# A nanobody against a Fulvivirga thioredoxin family protein

The nanobody covered a strand of its target, a thioredoxin family protein from Fulvivirga, together with nearby helices and loops. CDR3 ran along the strand and paired with it through backbone hydrogen bonds, while CDR1, CDR2 and framework aromatics gathered around a helical patch. All structures and binding outcomes here came from computation, and none was measured.

Target sequence: MSKFQELINGNKPVLVDFFSSIAGSGRSRDPLLNELKTEMGEKARIVRVNVDNNKHAAFTYGVNGVPTFILFKSGQVQWKHFGKTAKDEVSAILNQFV

Starting nanobody: QVQLVESGGGSVQAGGSLRLSCAASGVTGKINRMGWFRQAPGKQREFVAAIRASDGATYYADSVKGRFTITRDNAKNTMYLQMDSLKPEDTAVYYCNAEIYIRPGYARVYWGQGTQVTVSS

This is the structural model for those sequences.
């Protein structure tokens, strides 16, 4: 089982922020993710994945650009968003899967 | 309400072929991507194949390349998986999914209930 598969195969929803150190703005989403982590607490996992070092996952889940959020529940893609988004929008979708 | 329904599963001998269908109904937004995943007993659900709606680009897991072909009906929201040269290790429940935009950049992902494929040696 790959480390990515271990990450997404739990009993909590997992929000993955796909980013690139080469192609993207880097850390521009950190304030949003920190707010989400505080709001969700133990109800969800929120992680960042560098697509430059995780090309198989990016290929498997169709990450065609960054930044991209993908929400997983029980290892299955439930929601995908490319581009800028608001914290409240992300928290709303996360709460549908807690 | 979006619904995905798989069909075409069944039992075949090794070396045989099956064609799976995935019909999407209730779709009001544009489809971004459709795909097939499979789950064998005691294993995680794994990626099989996908097709991007915008340009028809296809993607395959290494374990099925050259044996499976994914296609989409241009006129309908239906996707197919042609499975040739089937092996016992292809035995699994096959699930389709569709990524459907509800607004630009924002897609929900819908899953079917699955269809069983059994390949006997």
């Amino acid at each position: 089982m790959s480390k990515f598969q271990e990450l997404i195969n739990g009993n909590k929803p997992v929000l993955v922020d796909f980013f690139s150190s080469i192609a993207g703005s880097g850390r521009s989403r950190d304030p949003l993710l920190n707010e989400l982590k505080t709001e969700m607490g133990e109800k969800a996992r929120i992680v960042r994945v560098n697509v430059d070092n995780n090309k198989h996952a990016a290929f498997t889940y169709g990450v065609n650009g960054v930044p991209t959020f993908i929400l997983f529940k029980s290892g299955q893609v439930q929601w995908k968003h490319f581009g800028k988004t608001a914290k409240d929008e992300v928290s709303a979708i996360l709460n549908q899967f807690v | 309400q979006v619904q995905l329904v798989e069909s075409g599963g069944g039992s075949v001998q090794a070396g045989g072929s099956l064609r799976l269908s995935c019909a999407a109904s209730g779709v009001t937004g544009k489809i971004n991507r459709m795909g097939w995943f499979r789950q064998a007993p005691g294993k995680q659900r794994e990626f099989v194949a996908a097709i991007r709606a915008s340009d028809g680009a296809t993607y395959y897991a290494d374990s099925v390349k050259g044996r499976f072909t994914i296609t989409r009906d241009n006129a309908k929201n239906t996707m197919y998986l042609q499975m040739d040269s089937l092996k016992p290790e292809d035995t699994a429940v096959y699930y389709c999914n569709a990524e459907i935009y509800i607004r630009p950049g924002y897609a929900r992902v819908y899953w079917g209930q699955g269809t069983q494929v059994t390949v006997s040696s």

Residues are numbered sequentially along each chain, without an antibody numbering scheme. Each variant was made from the best design so far, called the reference, and compared with it.

## CDR3 along the target strand

V109T was expected to make a far weaker binder than the starting design. The binder's valine had rested against target V77, Q78 and W79, its backbone hydrogen-bonded to that of Q78. Threonine has a similar shape, but its hydroxyl may have been costly to bury there. The variant could not be placed reliably on the target.

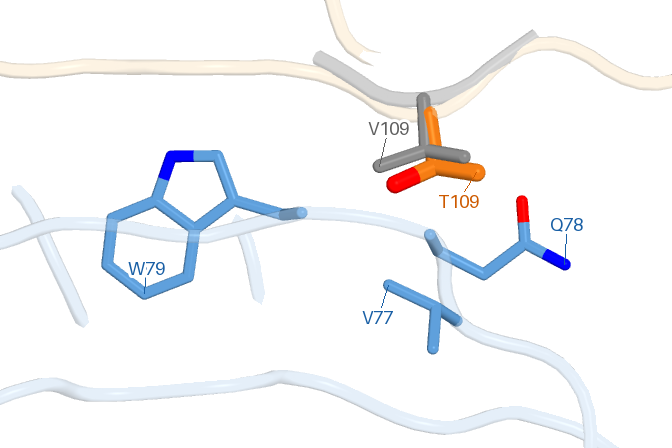
V109T laid onto the reference pose near target V77, Q78 and W79, with the old side chain gray, the new one orange and target residues blue. The close-ups each come from a single predicted structure, whose polar contacts are dashed; the text goes by what most predictions agree on, which may be fewer bonds.

Y106A gave what was expected to be a stronger binder, and it became the reference. The tyrosine had hydrogen-bonded to target W79 and lain against W79, H81 and E89, whereas alanine only grazed the strand from W79 to F82. Accommodating the ring may have cost more than its contacts returned.

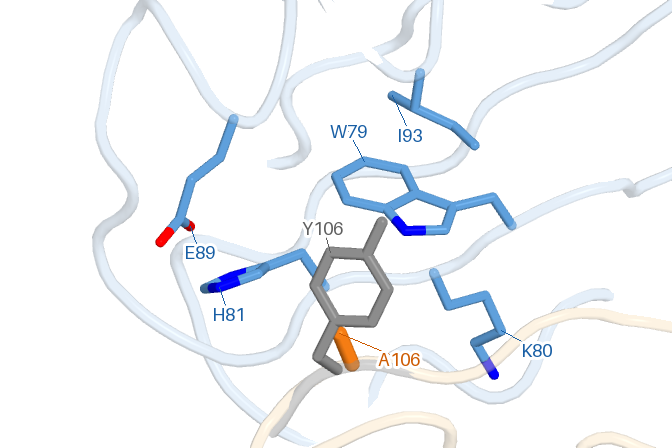
Y106A among target W79, K80, H81, E89 and I93.

With V109D, the nanobody was expected to be a much weaker binder. Valine's contacts with target V77 and Q78 gave way to an uncertain pose. As with threonine, a polar replacement fared badly, suggesting that this spot suits a hydrophobic side chain.

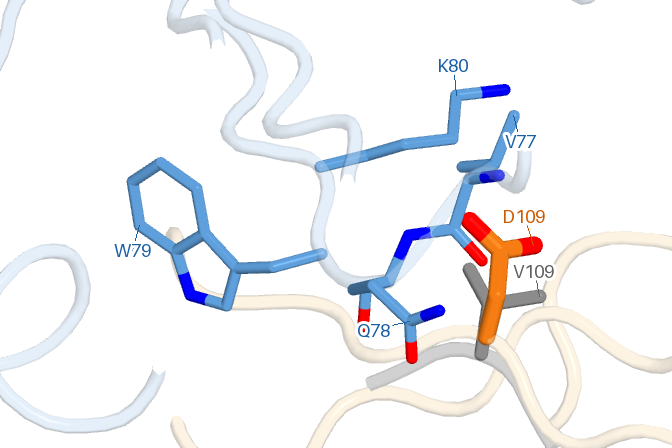
V109D laid onto the reference pose beside target V77, Q78, W79 and K80.

## CDR1 and CDR3 around the strand and helices

The R103V variant was expected to be a weaker binder. This CDR3 arginine had formed a salt bridge with E89 on a target helix, and the short, neutral valine found no lasting contact. Loss of the charge pair was the likely cause.

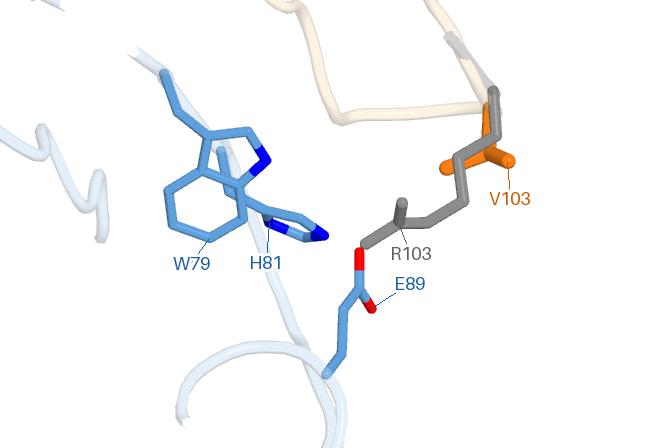
R103V with target W79, H81 and E89.

A weaker binder was also expected from N32W, in CDR1. Asparagine had only brushed target F82, and tryptophan, for all its surface, made no consistent contact. So small a change in contacts did not explain the result.

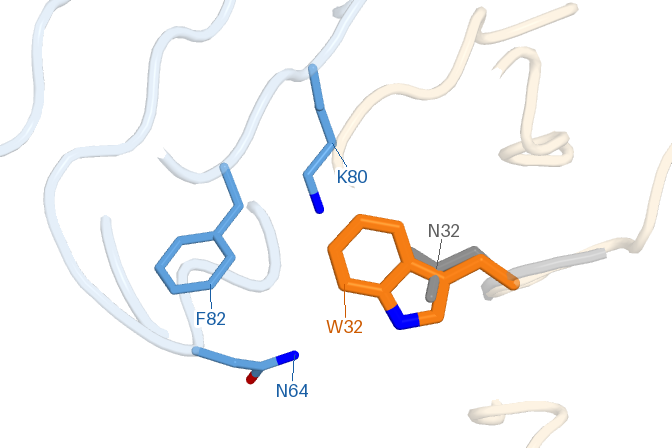
N32W near target N64, K80 and F82.

R108Y, in CDR3, was expected to yield a weaker binder. Tyrosine kept the arginine's hydrogen bond to target Q96 and added packing against W79 and I93, while binder R33 gained contact with target G62. These gains did not account for the decline; arginine's charge or flexibility may have mattered.

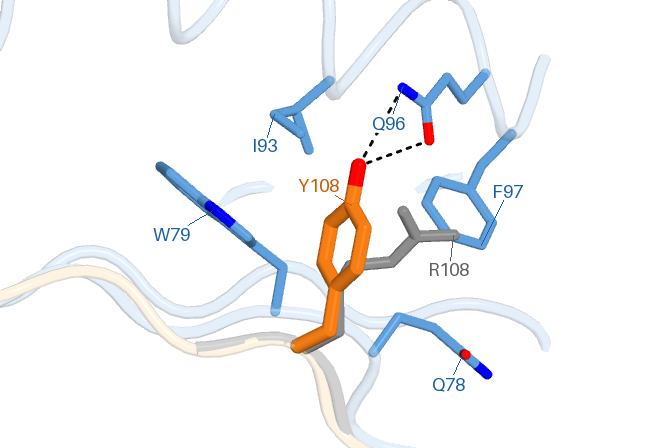
R108Y among target Q78, W79, I93, Q96 and F97.

After A107D, the design was expected to be a far weaker binder. The alanine's backbone had paired with that of target K80, but the variant had no dependable pose. A nearby lysine might seem to invite an acid, yet a carboxylate so close to paired backbones may lose water without reaching a partner.

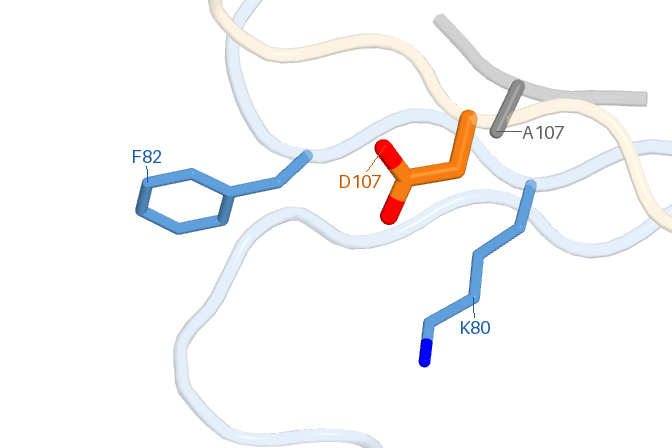
A107D beside target K80 and F82.

E99D kept the charge at this CDR3 position, yet was expected to make a much weaker binder. Glutamate had lain against target K80 and formed a salt bridge with it. In a shifted pose, aspartate hydrogen-bonded to target S20 instead, and binder R33 lost its bonds to the backbone of target F59 and Y61, along with its proximity to K80. Being a methylene shorter, aspartate probably could not hold the original arrangement.

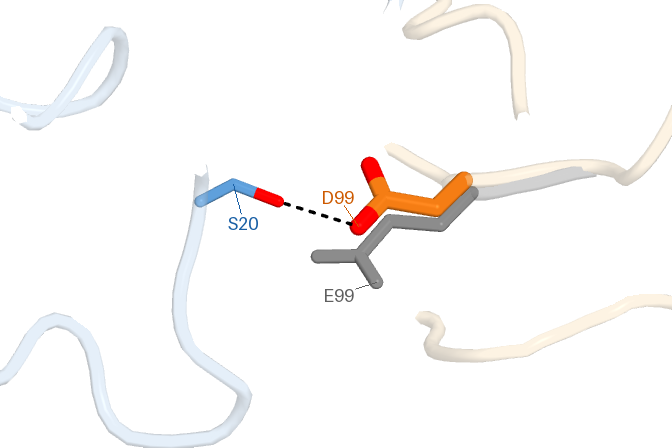
E99D near target S20, with the old binder laid onto the new pose.

The R108H variant was expected to be a far weaker binder. Histidine settled against target W79 but gave up the hydrogen bond to Q96. Tyrosine had kept that bond and suffered less, which suggested that reaching this helix mattered.

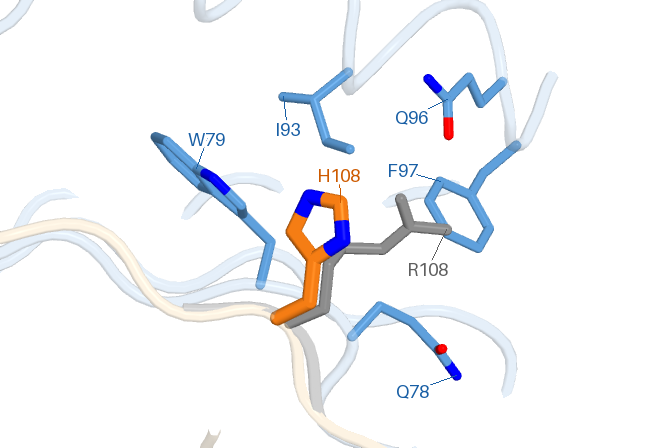
R108H among target Q78, W79, I93, Q96 and F97.

R108Q, too, was expected to give a much weaker binder. Glutamine hydrogen-bonded to the backbone of target Q78 in place of Q96, and binder F37 lost its packing against target Y61. Taken together, the replacements at 108 pointed to a need for arginine's reach, and perhaps its charge.

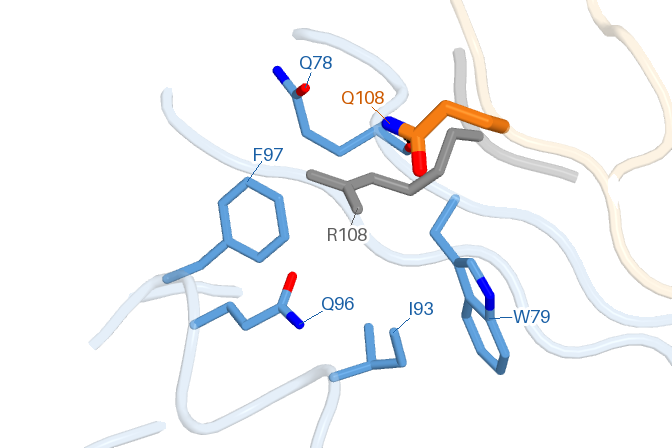
R108Q with target Q78, W79, I93, Q96 and F97.

With A106F, a weaker binder was expected. Where alanine had scarcely met the strand, phenylalanine pressed against target W79, H81 and I93. Binder R33 also gained contact with target G62, and binder V109 with target W79. Both rings tried at 106 thus made fuller contact than alanine and fared worse, consistent with a cost for bulk here.

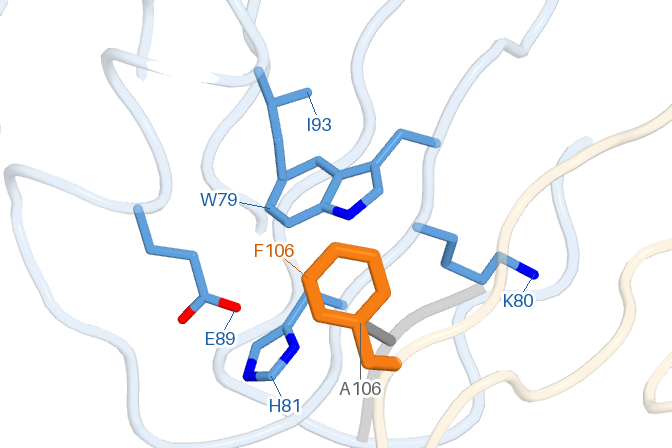
A106F among target W79, K80, H81, E89 and I93.

## The helical patch and the strand around target F82

R33K, in CDR1, was expected to produce a far weaker binder. Arginine had hydrogen-bonded to the backbone of target F59, T60 and Y61 while sitting near the like charge of K80. Lysine lost those bonds but stayed near K80, possibly leaving the repulsion uncompensated. Binder V109 gained contact with target K80, but framework F37, Q44 and F47 lost their packing against target Y61, N9 and T60, respectively.

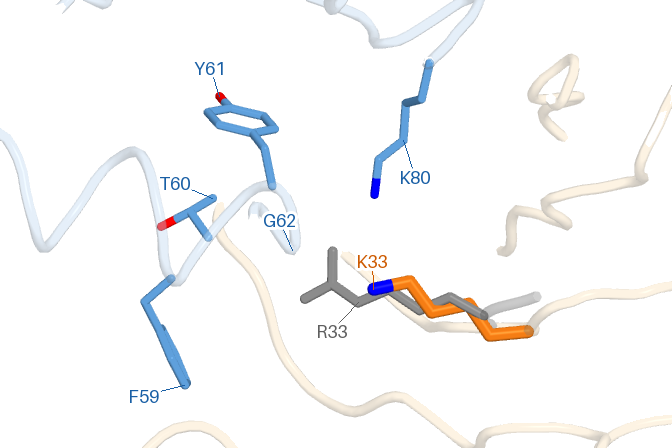
R33K beside target F59, T60, Y61, G62 and K80.

The A107V variant was expected to be a stronger binder and became the reference, with Y106A retained. Valine preserved the backbone pairing with target K80 and added packing against K80 and F82, although binder R33 lost its bond to the backbone of target F59. Unlike aspartate, a small hydrophobic branch probably suited the lysine's aliphatic stem and the phenyl ring.

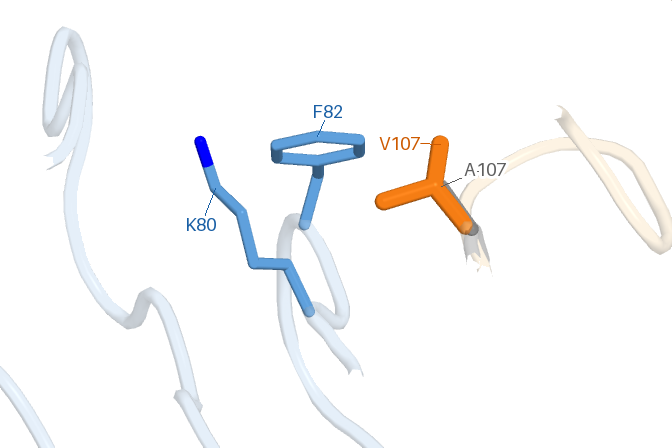
A107V beside target K80 and F82.

R33H was expected to leave the nanobody a weaker binder. Arginine's bonds to the backbone of target T60 and Y61 disappeared, and histidine held no stable contact. Binder A106 gained packing against target H81, but binder F37, Y59 and V107 lost theirs against target Y61, F59 and F82, respectively. This wider loosening may have caused the decline.

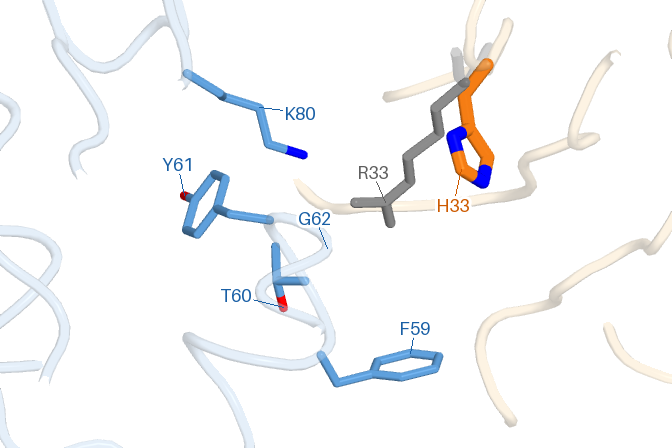
R33H near target F59, T60, Y61, G62 and K80.

With R52H, in CDR2, the design was expected to be about as strong a binder as the reference, and the edit was not kept. Arginine and histidine each only skimmed target N64, so the position appeared to contribute little.

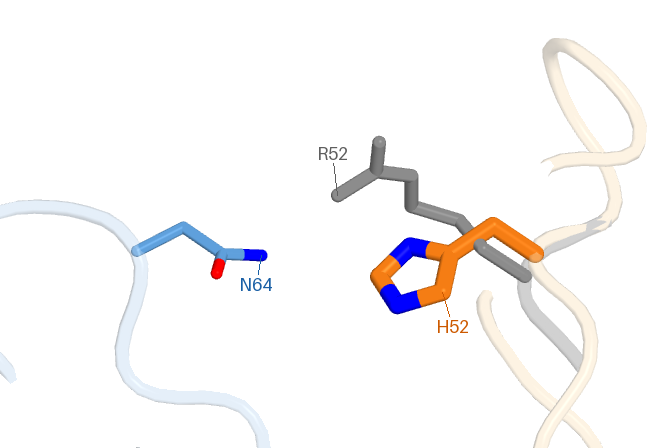
R52H next to target N64.

A stronger binder was expected from G105N, which joined Y106A and A107V in the reference. Asparagine kept the glycine's backbone hydrogen bond with target F82 and laid its side chain against H81. As at 107, the gain plausibly came from adding packing while leaving the backbone pairing intact.

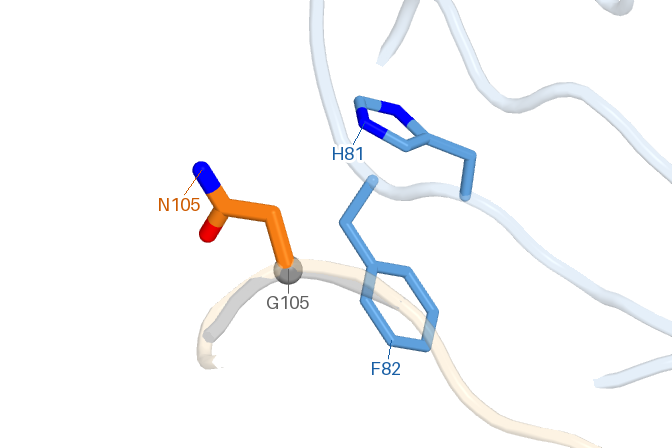
G105N beside target H81 and F82.

The R33T variant was expected to be a binder of much the same strength, and the reference kept its arginine. Threonine made no persistent contact, giving up the bonds to the backbone of target T60 and Y61, and binder F37 and Y101 lost packing against target Y61 and F82, respectively. Relief of the repulsion from target K80 may have offset this. However, histidine had also removed that charge, in an earlier reference, and fared worse, so the contacts explained this position only partly.

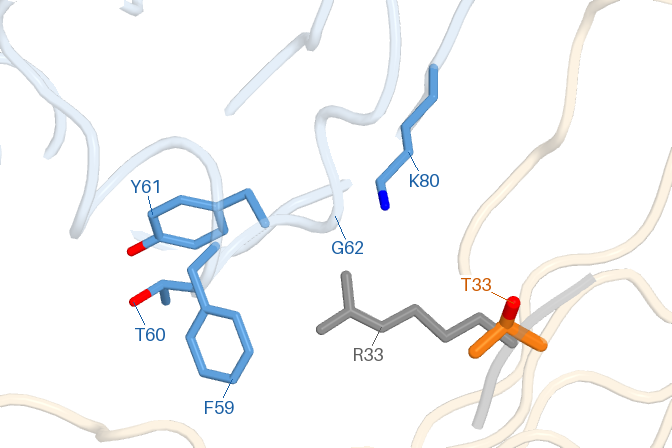
R33T near target F59, T60, Y61, G62 and K80.

I102P, in CDR3, was expected to make a far weaker binder. Isoleucine had made only glancing contact with target W79, yet the proline variant had no reliable pose. Proline restricts the backbone and removes its amide hydrogen, so it may have distorted the loop that presents the pairing residues.

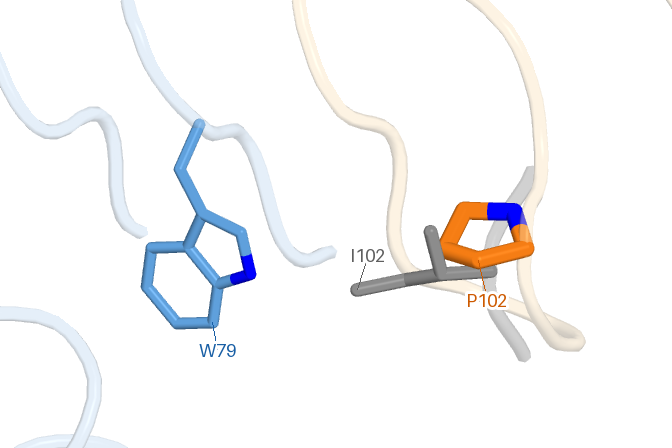
I102P near target W79.

## The interface as a whole

The best design carried Y106A, A107V and G105N. It was expected to be a far stronger binder than the starting nanobody, and its interface was predicted with confidence.

Final nanobody: QVQLVESGGGSVQAGGSLRLSCAASGVTGKINRMGWFRQAPGKQREFVAAIRASDGATYYADSVKGRFTITRDNAKNTMYLQMDSLKPEDTAVYYCNAEIYIRPNAVRVYWGQGTQVTVSS

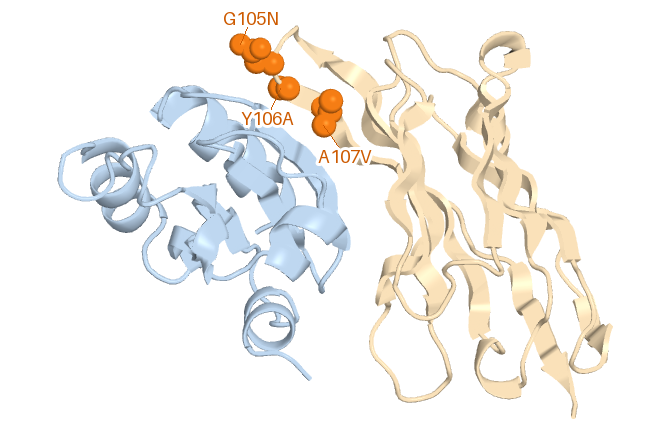
The final complex, with the target pale blue, the binder pale orange and the side chains that differ from the start as orange spheres.

The predictions favored a CDR3 whose backbone at 105, 107 and 109 paired with target F82, K80 and Q78, respectively. Compact side chains suited this stretch: asparagine at 105 against target H81, alanine at 106, and hydrophobic valines at 107 and 109. Around it, they favored long charged residues, with binder E99 reaching target K80, binder R103 reaching target E89, and binder R108 hydrogen-bonding to target Q96 while lying against W79 and I93.

Binder F37, F47 and Y59 covered the target's helical patch from F59 to Y61, and binder R45 and W111 met target Q76, though none of these was edited. Binder position 52 tolerated histidine, and 33 tolerated threonine.

The predictions argued against polar residues at binder position 109, aspartate at 107, aromatic rings at 106, tryptophan at 32, proline at 102, lysine or histidine at 33, and every replacement tried at 99, 103 and 108. Neither conserving a charge nor adding contacts was enough in itself: the favored edits adjusted side-chain size along the strand while preserving its backbone pairing.